Tuning a minibinder against Pro-Pro endopeptidase from Clostridioides difficile

The target, Pro-Pro endopeptidase: DSTTIQQNKDTLSQIVVFPTGNYDKNEANAMVNRLANIDGKYLNALKQNNLKIKLLSGKLTDEKEYAYLKGVVPKGWEGTGKTWDDVPGLGGSTVALRIGFSNKGKGHDAINLELHETAHAIDHIVLNDISKSAQFKQIFAKEGRSLGNVNYLGVYPEEFFAESFAYYYLNQDTNSKLKSACPQTYSFLQNLAK

The starting minibinder, 68 residues long: MELDYSKLKNKKIPRSVLELLLEIYDELREEGELTLEAFAKAFAEYPGGMGLIMEEVEDVYEYLKENR

The binder meets the target mainly through its second helix, the following loop and the start of its third helix. Binder F43, A44, M54 and V57 gather around target Y68, while binder E45 forms a salt bridge with target K75. Backbone hydrogen bonds tie binder G51, L52 and M54 to target S93, Y68 and E65, respectively. Elsewhere, binder P14 rests on target H124.

All structures and binding changes here are computed, with nothing measured. Each round makes its swaps in the running best, initially the starting binder.

Round 1 is G49R, which is predicted to bind about the same as the running best. The loop glycine only grazes target G91 and E159. Arginine lies against target H120, hydrogen bonds to Y152 and forms a salt bridge with E159. However, binder P47 loses target P74, and a backbone bond to target S93 shifts from binder G51 to M50. Those changes, or the cost of stripping water from charged groups, may cancel the gain. The swap is dropped.

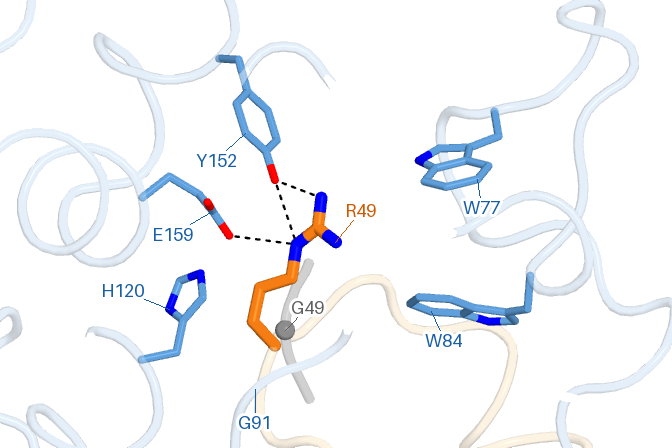
G49R, with the old side chain in gray, the new one in orange, and target residues including H120, Y152 and E159 in blue. Throughout, dashed lines are the polar contacts of just the one model drawn; the discussion ignores those that don't recur across predictions.

In round 2, given E45Y+L52V+M54V, the variant is expected to fall short of the running best. Tyrosine at 45, in the second helix, contacts target P74 and K75 and hydrogen bonds to E78, but gives up the salt bridge to K75. Both valines keep their predecessors' backbone bonds, while binder F43 loses target Y68 and G51 loses a bond to target S93. Branched valines may suit this backbone poorly, but the blame cannot be divided among the swaps. None is kept.

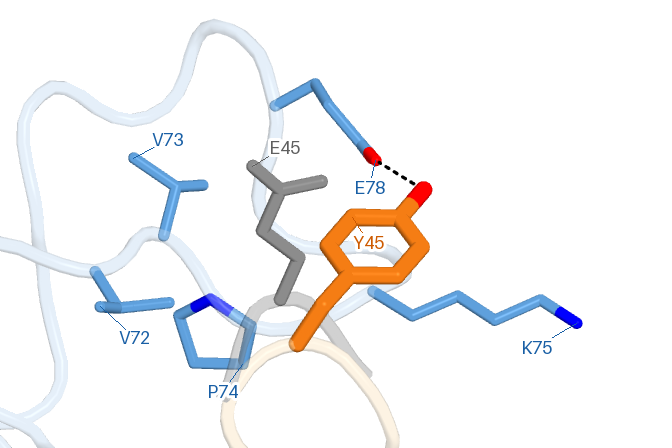
E45Y beside target P74, K75 and E78.

Round 3 brings M50F, and the predicted interaction is stronger than that of the running best. The loop methionine has no lasting target contact, whereas phenylalanine settles against target G92, S93, H124 and I125. A rigid, flat ring plausibly covers this patch between a target loop and helix better than a flexible chain does. M50F is carried forward.

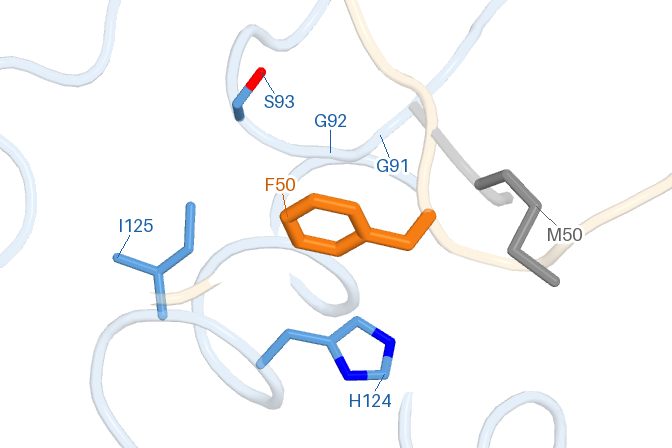
M50F with target G92, S93, H124 and I125.

Round 4 introduces Y46D+G49F+I53N, and predicted affinity is conserved. Phenylalanine at 49 finds a hydrophobic patch of target L69, W84 and L90. Meanwhile, aspartate at the end of the second helix loses most of the tyrosine's contact with target K75, and asparagine in the loop keeps target E65 but loses Y66. Gains and losses may balance, and the running best stands.

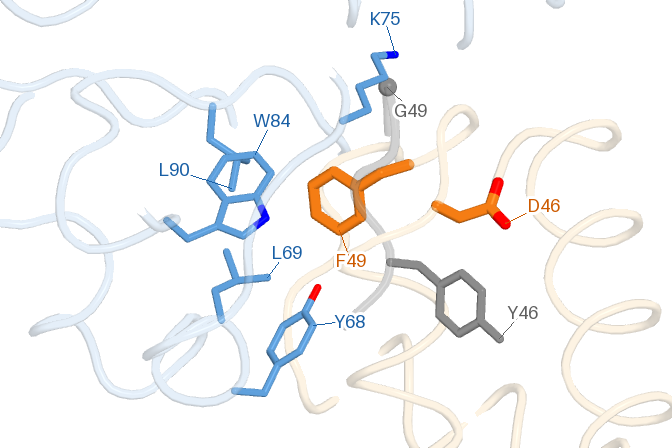
G49F and Y46D with target L69, K75, W84 and L90.

In round 5, with K7Q+E45R+G51I in place, the target is predicted to be engaged better than by the running best. Isoleucine keeps the glycine's backbone bonds to target G91 and S93 and adds a hydrophobic side chain against Y66, W84 and L90. Arginine at 45 leans on target V72 instead of K75, retaining its backbone bond to K75. Loop position 7 has no steady contact either way. The isoleucine's packing is an appealing explanation, though it is not tested alone. All three swaps are kept.

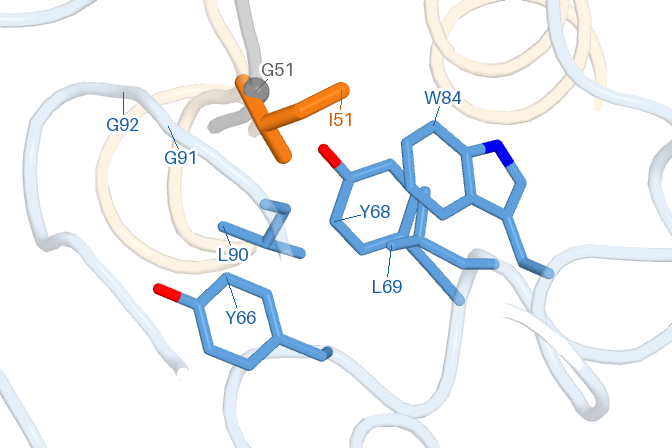
G51I among target Y66, L69, W84 and L90.

In round 6, following F43Y, the target is expected to be bound about as well as by the running best. Either ring, projecting from the second helix, sits against target Y68. The added hydroxyl finds no hydrogen bond on the target, which may be why it matters little. The swap is set aside.

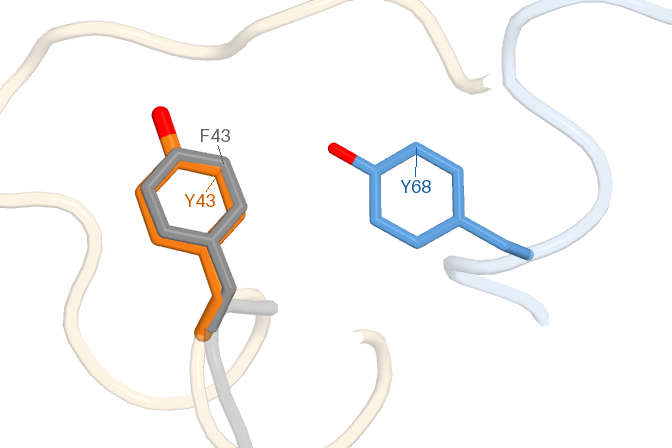
F43Y next to target Y68.

Round 7 tries L18H, which is expected to bind about the same as the running best. Neither side chain at this first-helix position holds a target contact, so the switch to a more polar residue has little to act on directly. Contacts elsewhere shuffle with no evident net effect, and leucine stays.

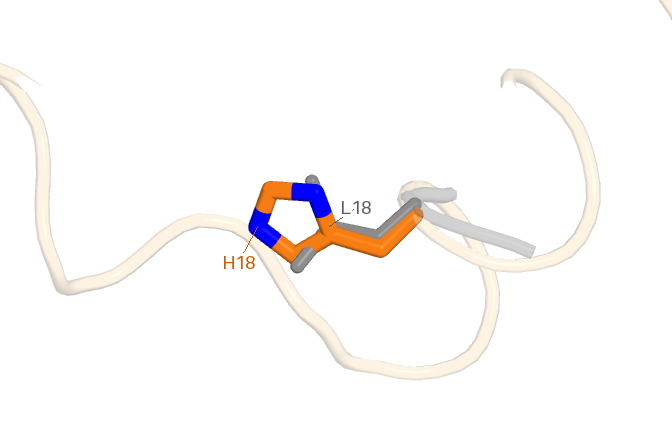
L18H, with no target residue close enough to draw.

In round 8, given E19D+F43Y+Y46K, the variant is expected to roughly equal the running best. Position 19 in the first helix stays off the target, and the ring at 43 still meets target Y68. Lysine at 46 only brushes target K75, where the tyrosine has no steady contact in this background. The swapped residues seem to add little, and none is retained.

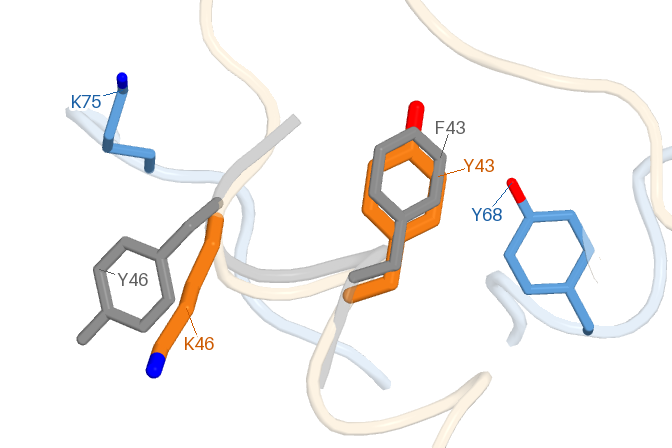
F43Y and Y46K with target Y68 and K75.

Carrying E19D+Y46K+Y63F in round 9, the binder forms a modelled interaction that about matches the running best's. Positions 19 and 46 behave as before, and position 63 in the third helix does not engage the target with or without its hydroxyl. Binder P47 gains packing on target K75 and Y156 while binder A44 loses target Y68, apparently an even trade overall. The running best is unchanged.

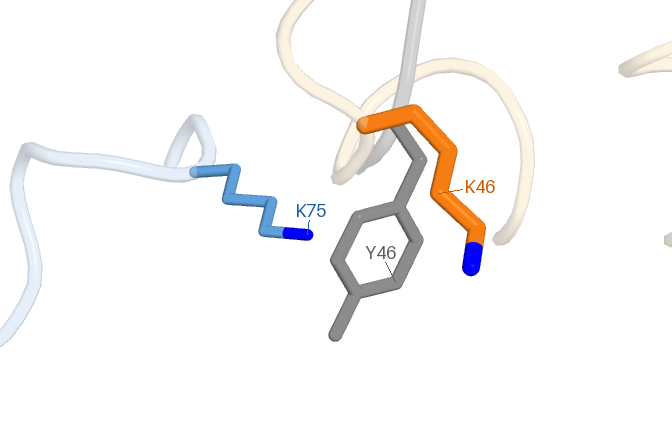
Y46K near target K75.

Round 10 introduces F50W, and predicted affinity is compromised. Tryptophan hydrogen bonds to target H124 and gains a backbone bond to G91, but of the phenylalanine's packing partners it keeps only H124, losing G92, S93 and I125. The larger ring probably cannot seat the same way, and the new hydrogen bonds do not appear to repay the lost fit. Phenylalanine stays.

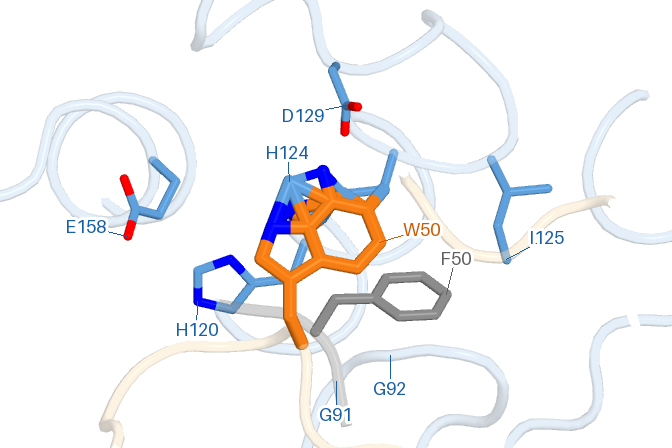
F50W with target G91, G92, H124 and I125.

In round 11, with A44L in place, the target is predicted to be engaged far worse than by the running best. This second-helix alanine nestles against target Y68 and V72, its backbone bonded to target W84. Leucine also reaches target L69, but the W84 bond disappears, as do the backbone bonds from binder R45 to target K75 and from binder G49 to target H120. The likely reading is that extra bulk wedges the helix away from a close fit. Alanine is retained.

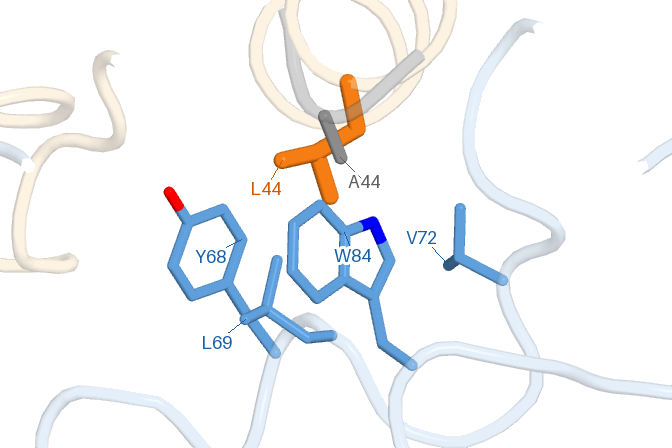
A44L among target Y68, L69, V72 and W84.

In round 12, following E56N, the target is expected to be bound about as well as by the running best. Glutamate and asparagine both hydrogen bond from the third helix to target S93, suggesting that this contact needs no negative charge. The swap is not taken.

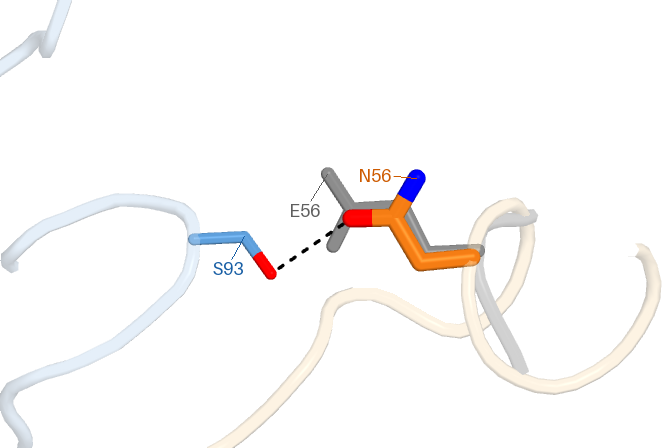
E56N beside target S93.

Round 13 is V17A+R45E+I51G, which is predicted to bind worse than the running best. Position 17 in the first helix has no steady target contact before or after, and the other two swaps restore starting residues. Glutamate regains the salt bridge to target K75. Glycine surrenders the packing on target Y66, W84 and L90, and its backbone bonds move from G91 and S93 to T94. This fits the idea that isoleucine anchors the loop, although 45 and 51 again change together. All three are discarded.

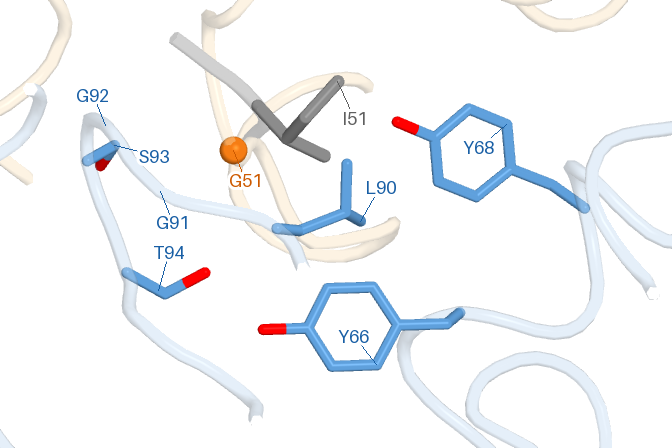
I51G with target Y66, L90, G91, S93 and T94.

In round 14, given F43Y+P47A+L64Y, the variant is expected to surpass the running best. The swapped residues' own contacts do not explain it: 43 still lies on target Y68, loop position 47 still only skims target K75, and 64 in the third helix stays off the target. Nearby, binder A44 gains target L69 and binder R45 forms a salt bridge with target E78. Replacing proline could let the helix end settle differently, but that is a guess, and F43Y alone made no clear difference earlier. All three are carried forward.

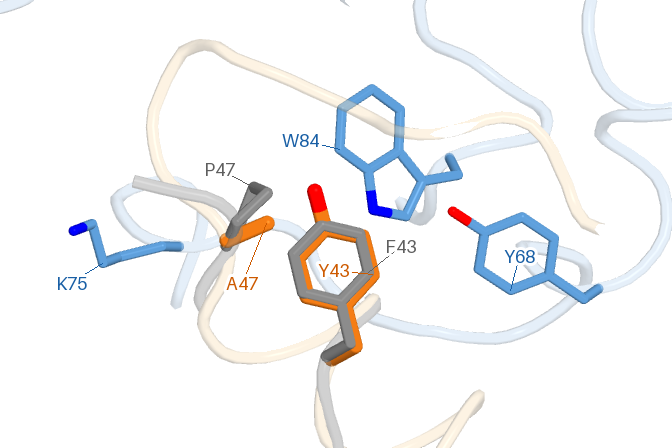
F43Y and P47A with target Y68, K75 and W84.

Carrying F50N in round 15, the binder forms a predicted interaction weaker than that of the running best. Phenylalanine by now covers target G92, S93, A121, H124 and I125, while asparagine makes only glancing contacts in the area. A small polar side chain presumably leaves this surface unfilled. The swap is rejected.

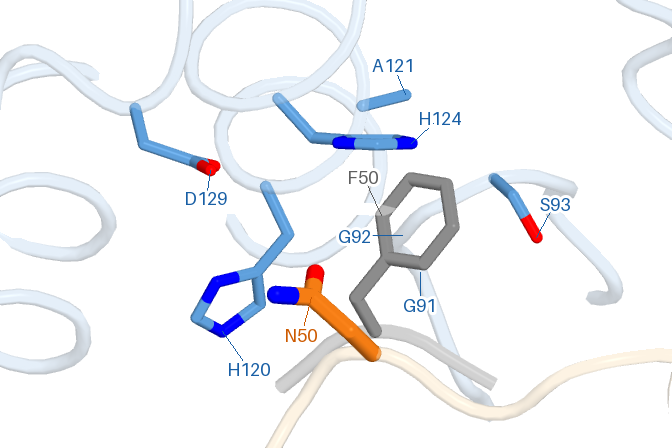
F50N with target G92, S93, A121 and H124.

Round 16 introduces Y46K alone, and computed affinity is essentially conserved. Both residues make only marginal contact with target K75. Binder R45 loses its salt bridge to target E78 at no clear cost, which argues against that bridge explaining round 14. Tyrosine stays.

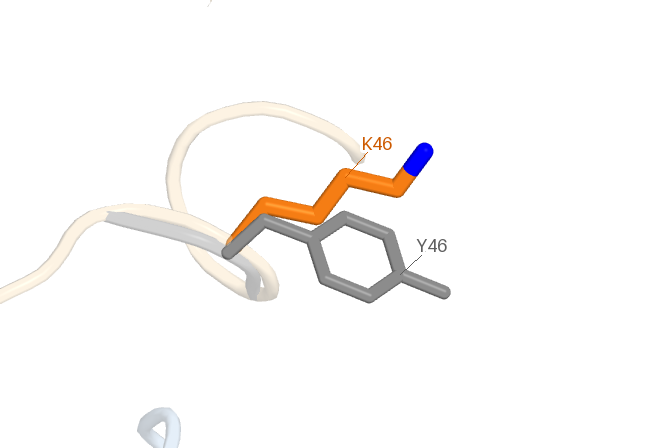
Y46K, with no target residue near enough to be shown.

In round 17, with N10S in place, the target is predicted to be engaged about as well as by the running best. The asparagine, in a loop before the first helix, just grazes target S93, and serine has no steady contact. There seems to be little to lose here, and the swap is left out.

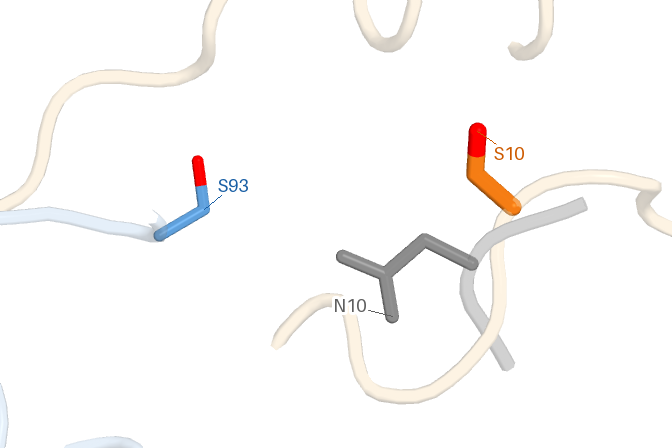
N10S with target S93.

The overall best is the round 14 design, carrying K7Q+F43Y+E45R+P47A+M50F+G51I+L64Y. It is predicted to bind far better than the start, and its interface is modelled with confidence.

Its sequence: MELDYSQLKNKKIPRSVLELLLEIYDELREEGELTLEAFAKAYARYAGGFILIMEEVEDVYEYYKENR

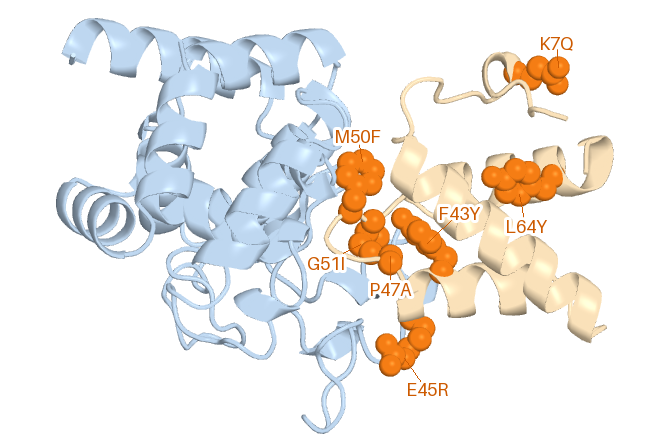
The final complex, with the target in pale blue, the binder in pale orange and side chains that differ from the start as orange spheres.

For this target, the predictions favor a binder loop that combines backbone hydrogen bonds with well-fitted hydrophobic side chains. The clearest case is phenylalanine at 50, against target G92, S93, A121, H124 and I125, where methionine, tryptophan and asparagine are all predicted to fare worse. Isoleucine at 51, reaching target Y66, L69, W84 and L90, is favored together with arginine at 45, though their shares are unresolved. The same caution applies to the combination of binder Y43, A47 and Y64.

The favored designs also surround target Y68, with either phenylalanine or tyrosine at binder position 43, a small alanine at 44, and binder M54 and V57 alongside. Position 56 accepts glutamate or asparagine, and positions 10, 18, 19 and 46 appear tolerant of the swaps tried. The predictions argue against adding bulk at 44, trading the ring's fit at 50 for polar contacts, or counting on a new salt bridge alone to improve binding.